# Fitting a minibinder to a halobacterial CBS domain protein

The starting design is a 92-residue minibinder that rests its second and third helices against a CBS domain containing protein from Halobacteria.

Target: MIETTVETVTTPTTPTIDPETPVTEAAERLRTTEVSALVVLDSGTVVGVVTEGDIVALVAETGERPPVRAIMSTPVTTVASDATVFEAAERMRAAGVKHLPVVDDGVFLGLVSASSLAPYCSRHNVAVEWEDDPLRVDGSGTTGVTAGD

Starting binder: GKEEMIEKAEELIEELKEILEELEEKENPNQKEILITKSLISYLKYIKEAAEKGKDLKYKSKNIIEQLKNVLAKGLVKTPELKKVIKKIINL

The two are predicted to dock like this:
Amino acid sequence: MIETTVETVTTPTTPTIDPETPVTEAAERLRTTEVSALVVLDSGTVVGVVTEGDIVALVAETGERPPVRAIMSTPVTTVASDATVFEAAERMRAAGVKHLPVVDDGVFLGLVSASSLAPYCSRHNVAVEWEDDPLRVDGSGTTGVTAGD
Amino acid sequence: GKEEMIEKAEELIEELKEILEELEEKENPNQKEILITKSLISYLKYIKEAAEKGKDLKYKSKNIIEQLKNVLAKGLVKTPELKKVIKKIINL
Repeated sequence: MIETTVETVTTPTTPTIDPETPVTEAAERLRTTEVSALVVLDSGTVVGVVTEGDIVALVAETGERPPVRAIMSTPVTTVASDATVFEAAERMRAAGVKHLPVVDDGVFLGLVSASSLAPYCSRHNVAVEWEDDPLRVDGSGTTGVTAGD
Repeated sequence: GKEEMIEKAEELIEELKEILEELEEKENPNQKEILITKSLISYLKYIKEAAEKGKDLKYKSKNIIEQLKNVLAKGLVKTPELKKVIKKIINL
């Protein structure tokens, strides 16, 4: 049995954004990258995550274009690169998130998503974690089973 | 100018692809260095694309430079060729 680690399923996500980045720039980067979330760094430290859902919620509420710090998801849960995919999936479930920044020794390395973990999880362990899968709820695509969600 | 940035990005991408190939061929690959190298390639492709479209390169963020300095300071990269490219990117 080979335990797949986070580092093998991590999407390299560059560039990152900072808390002062306008949400319009964050939206543009999400539209043109293969990830559905961006990691927010402040002085090299991961301080938040901005998802497509965060931007949609903002647009539904207002026409304002605030900096990402106003809408980013906090507190942020991270995972080490040498963690197993099972550990990452459990952190996602426990925190109620579909994306985790991968951080080693305070250095941001990339992002893992629920969709990137799915192929590597055994059916008997991961099926429980995916029963609350938003994809099943209404087919909205919020589960991120593709790179473009 | 933008042609100079495109050319530098292309050169660094090719250097990183060679480094990536060597890292992946090792019997006991350093997965952190592989991930860092892939992230740098992705960053440089983004820079190249932005320059090709005539977009403002304000996305050369202070945060990327600080991350790369931390990578060097924390000893996450031991391969000399990769360290050298990281330093080039910091000065880009």

Helix 2 lies along the target's Glu7 to Pro15 stretch and reaches Asp104 and Leu109, while helix 3 meets the target around Leu41 and Phe108. All structures here are computed, so every effect on binding is a prediction, not a measurement. Each candidate is compared with its parent, the best design so far.

## 1. Y59Q and N63F

What happens when helix 3 swaps Tyr59, which has no settled partner, and Asn63, which hydrogen-bonds to the target backbone at Leu41, Ser43 and Gly44?

Result: Predicted affinity is lower, and the parent stays. The candidate cannot be placed reliably. Phenylalanine cannot make asparagine's hydrogen bonds, a plausible cause, though neither swap is isolated.

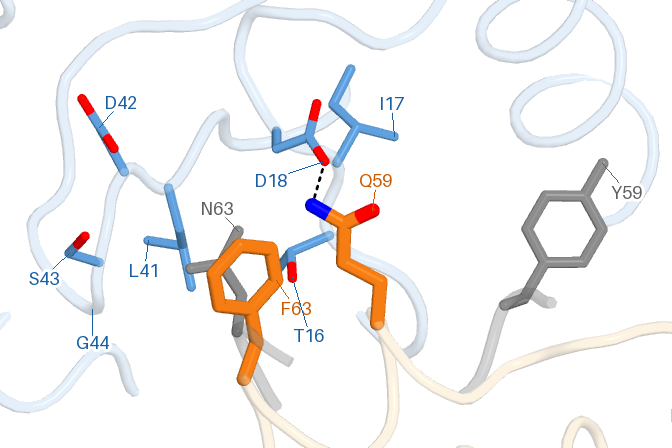
N63F and Y59Q near target Asp18, Leu41 and Ser43, with old side chains gray, new ones orange and target residues blue. The close-ups each come from a single predicted structure, whose polar contacts are dashed; only those that persist from model to model count as bonds in the text.

## 2. K32Y and S39F

Can aromatic rings on helix 2 replace Lys32, salt-bridged to target Asp104, and Ser39, hydrogen-bonded to the backbone of target Leu109?

Result: The pair underperforms in silico and is dropped. No dependable pose emerges; lost charge pairing or crowding at position 39 could be responsible.

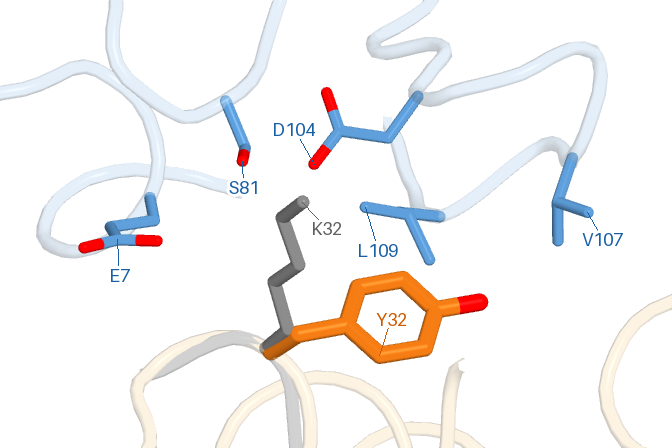
K32Y, overlaid on the parent's pose, near target Glu7, Asp104 and Leu109.

## 3. Y59K

What does lysine do in place of Tyr59, which makes no lasting contact from helix 3?

Result: The swap is predicted to be tolerated, and the parent stays. Lys59 only grazes target Asp18, apparently too little for the opposite charges to matter, and binder Gln67 leaves target Leu41.

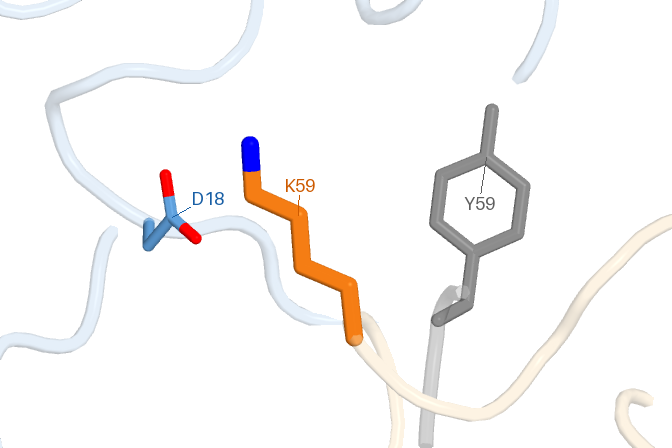
Y59K near target Asp18, with the parent overlaid on the new pose.

## 4. L35F

Leu35 on helix 2 nestles against target Thr10 and Leu109. How does phenylalanine compare?

Result: The candidate is less likely to bind, by the model, so leucine stays. Its placement is uncertain, but a larger, rigid ring may fit this spot poorly despite being hydrophobic.

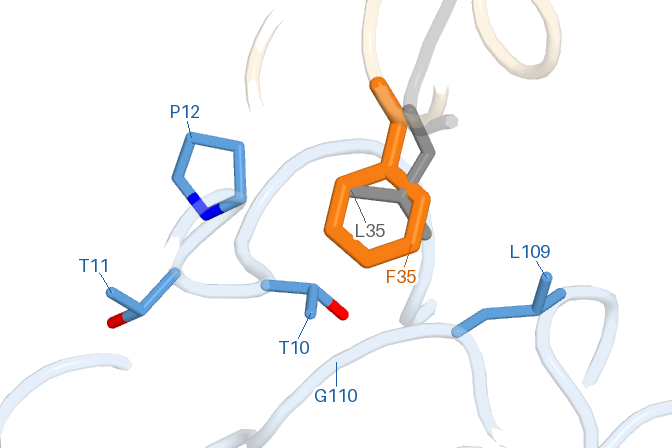
L35F beside target Thr10, Pro12 and Leu109.

## 5. Y46F and N63H

What if Tyr46 on helix 2, resting on target Pro15, loses its hydroxyl while Asn63, bonded to the target backbone around Ser43, becomes histidine?

Result: This is a predicted loss, with no trustworthy pose, and neither swap is kept. Both candidates replacing Asn63 fare worse, suggesting that its amide matters, although each carries another swap.

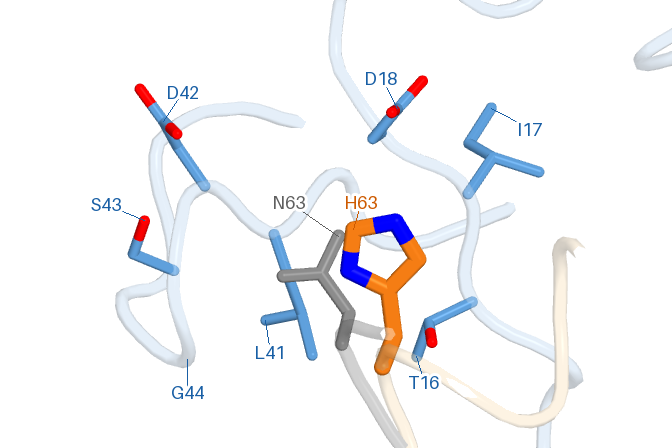
N63H near target Leu41, Ser43 and Gly44.

## 6. S39N and I65V

Ser39 bonds to the backbone of target Leu109, while Ile65 on helix 3 has no regular target contact. What comes of swapping both?

Result: Predicted affinity is higher, and this becomes the parent. Asn39 keeps the bond and also meets target Pro12, while binder Ser42 settles against target Thr14. Asparagine's longer reach may help, but Val65, still without a target partner, could contribute indirectly.

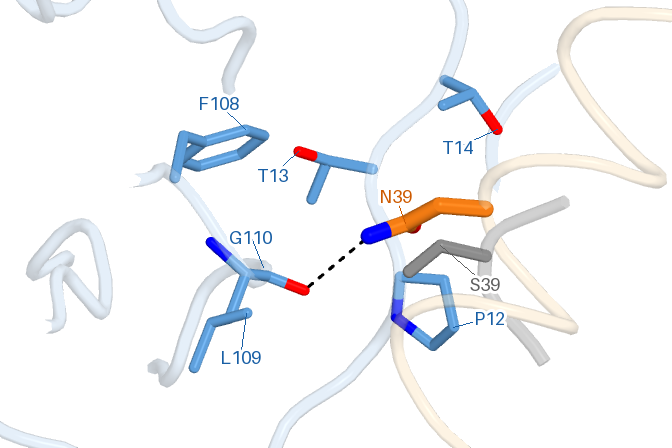
S39N among target Pro12, Thr14 and Leu109.

## 7. S42Y

How does tyrosine fare on helix 2 in place of Ser42, which touches target Thr14?

Result: Predicted affinity is essentially unchanged, so serine stays. The ring covers target Thr14 and Pro15, but this extra contact brings no evident benefit.

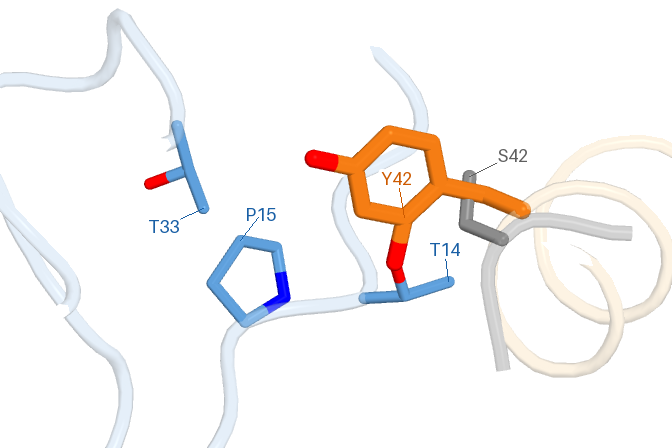
S42Y beside target Thr14 and Pro15.

## 8. K32R and N39G

Lys32 pairs with target Asp104, and Asn39 contacts target Pro12 and Leu109. What if one becomes arginine and the other loses its side chain?

Result: The candidate matches the parent in silico and is not adopted. Arg32 keeps the salt bridge and lies against Asp104, while Gly39 hardly reaches the target. Binder Ser42 and Lys60 lose target Thr14 and Glu25, respectively. The contacts do not explain why these losses cost so little.

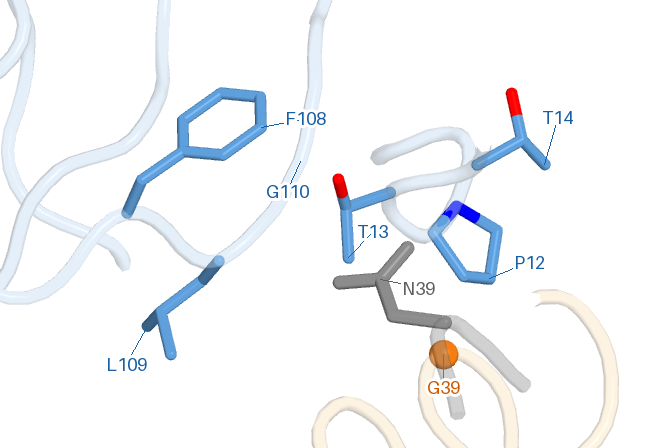
N39G near target Pro12, Thr13 and Leu109.

## 9. Y43Q

Tyr43 on helix 2 brushes target Thr14. What does glutamine change?

Result: It brings a predicted gain and is carried forward. Gln43 merely skims target Thr16, but its neighbors rearrange. Asn39 moves its hydrogen bond from the backbone of target Leu109 to that of Pro12, Ser42 shifts to target Thr13, and Tyr46 leaves target Pro15. The benefit may come from reseating the helix.

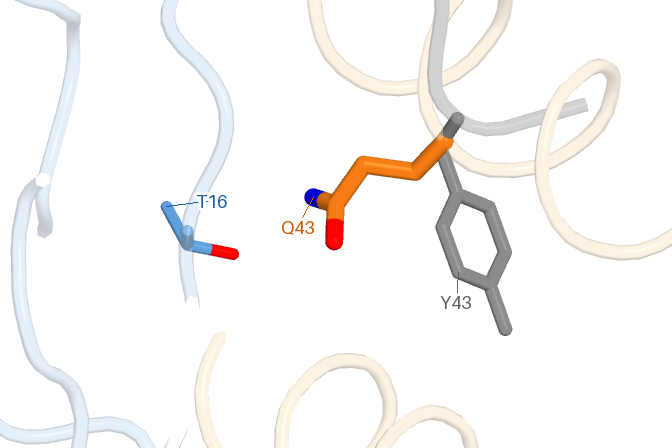
Y43Q near target Thr16.

## 10. K38Y and Q67K

Lys38 on helix 2 leans on target Pro12; Gln67 on helix 3 touches target Leu41 and Gly44 and bonds to the Phe108 backbone. What follows from replacing both?

Result: Predicted affinity is far lower, and the parent stands. The binder shifts, with Tyr38 against target Pro12 and Thr13 and Lys67 bonded to target Thr45. Binder Asn39 and Ser42 lose their hold on Pro12 and Thr13, which probably outweighs the new contacts.

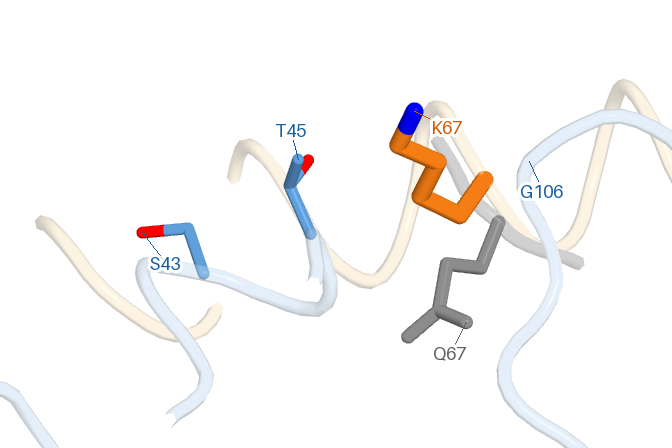
Q67K near target Ser43, Thr45 and Gly106, with the parent overlaid on the new pose.

## 11. A51I and K55Y

Neither Ala51 on helix 2 nor Lys55 in the following loop steadily touches the target. What do bulkier residues do here?

Result: The pair outperforms the parent in silico and is kept. Tyr55 lies against target Glu25 and hydrogen-bonds to Glu28, while Ile51 stays off the interface. Binder Tyr46 also bonds to Glu25, and Tyr59 meets target Glu20. Engaging this target helix plausibly helps, though the swaps are not tested separately.

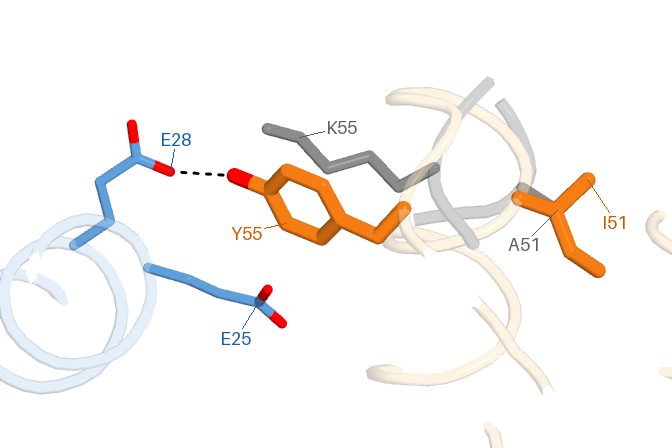
K55Y and A51I with target Glu25 and Glu28, the parent overlaid on the new pose.

## 12. K32R

Lys32 now bridges to target Asp104, touches Leu109 and has a backbone hydrogen bond with Glu7. How does arginine do alone?

Result: The swap is neutral in silico, and lysine stays. Arg32 retains only the salt bridge, suggesting that charge is what counts most here.

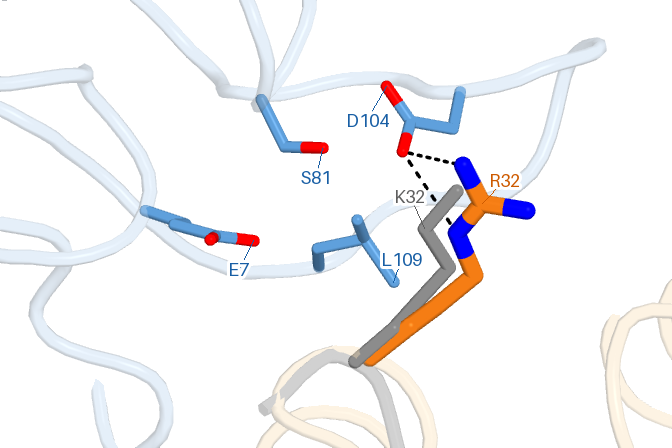
K32R near target Glu7, Asp104 and Leu109.

## 13. Y59K and L68A

On helix 3, Tyr59 now rests on target Asp18 and Glu20, while Leu68 lacks a stable target contact. What about lysine and alanine?

Result: The candidate is more likely to bind, by the model, and becomes the parent. Lys59 touches Asp18, and binder Leu35, Lys62 and Gln67 gain contact with target Glu7, Ser43 and Gly44, respectively. Ala68 has no target partner but may let the helices resettle. Y59K alone is neutral in an earlier parent, so credit remains uncertain.

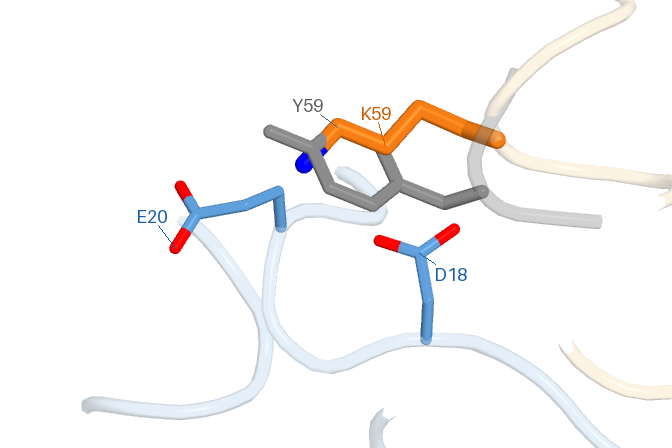
Y59K beside target Asp18 and Glu20.

## 14. K32R

In this parent, Lys32 still pairs with target Asp104. What does arginine do now?

Result: Predicted affinity holds level, and the parent is retained. Arg32 forms the same salt bridge, consistent with either positive side chain serving.

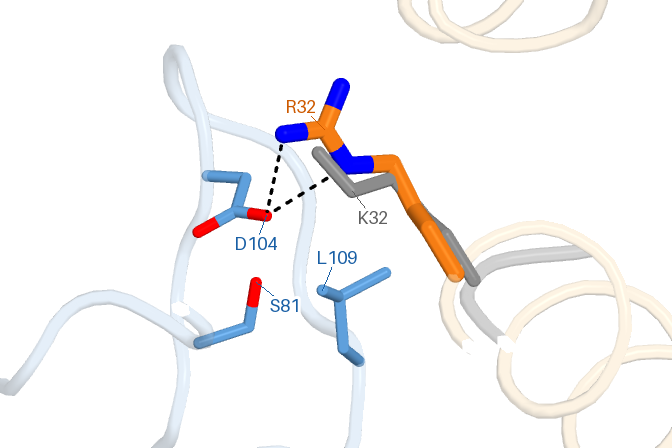
K32R near target Ser81, Asp104 and Leu109.

## 15. Q31K, Y55W and Q67N

Gln31 on helix 2 touches target Glu7, Tyr55 touches target Glu25, and Gln67 contacts target Leu41, Gly44 and Phe108. What if all three change?

Result: The combination is predicted to be advantageous and is kept. Lys31 stays on Glu7 and hydrogen-bonds to target Thr8, Trp55 spreads across target Glu25, Glu28 and Arg29, and Asn67 bonds to the Gly44 backbone. Binder Lys53 also gains a salt bridge to Glu28. The broader ring, the positive charge near Glu7 and the shorter amide could each contribute.

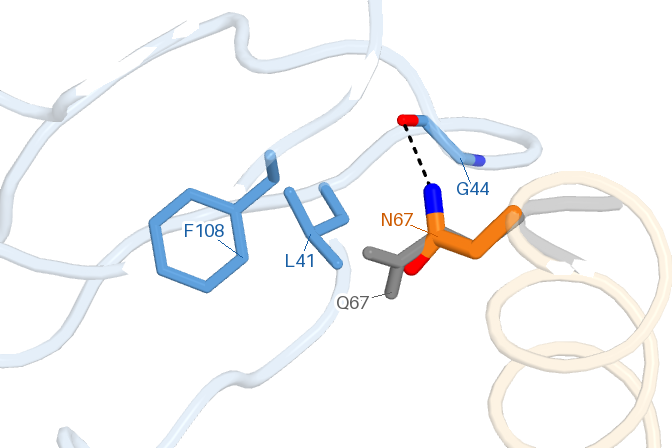
Q67N among target Leu41, Gly44 and Phe108.

## 16. L35H and Q43L

Leu35 sits against target Glu7, Thr10 and Pro12, while Gln43 lightly touches target Thr16 and Leu41. How do histidine and leucine compare?

Result: The predicted loss is large, and both swaps are discarded. His35 keeps Thr10 and Pro12 but loses Glu7, and Leu43 only grazes Thr16. Binder Lys32, Asn39 and Ser42 lose hydrogen bonds to target Glu7, Pro12 and Thr13, although Asn39 regains target Leu109. A polar ring at position 35 may unseat the helix, but Leu43 could share the blame.

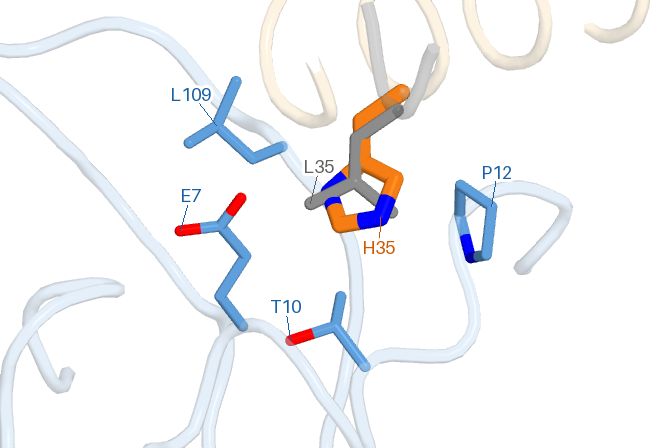
L35H among target Glu7, Thr10, Pro12 and Leu109.

## What does this target want from a binder?

The best design is candidate 15, with a confidently modeled interface and far higher predicted affinity than the start. It carries Q31K, S39N, Y43Q, A51I, K55W, Y59K, I65V, Q67N and L68A.

Final binder: GKEEMIEKAEELIEELKEILEELEEKENPNKKEILITKNLISQLKYIKEAIEKGWDLKKKSKNIVENAKNVLAKGLVKTPELKKVIKKIINL

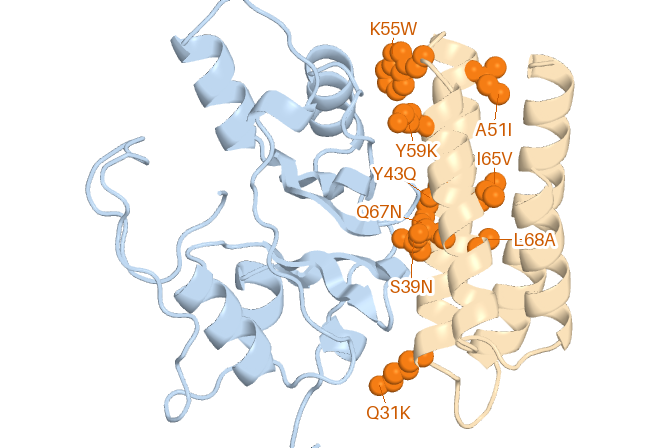
The final complex, with the target pale blue, the binder pale orange and side chains that differ from the start as orange spheres.

On helix 2, the predictions favor a positive residue at 32 for target Asp104, leucine at 35, and glutamine over tyrosine at 43. Small polar residues at 39 and 42 bond to the target backbone at Pro12 and Thr13, though both positions tolerate some change.

On helix 3, they favor asparagine at 63 and 67, facing the target backbone around Gly44. Against the target helix bearing Glu25, Glu28 and Arg29, the favored design sets aromatic Tyr46 and Trp55, supported by salt bridges from binder Glu49, Lys53 and Lys60.

The predictions argue against rings at 35 and, less certainly because the swaps come in pairs, against rings at 32, 38, 39 or 63 and lysine at 67. Both large predicted losses break the binder's hydrogen bonding to the backbone of target Pro12, so that hold appears worth preserving.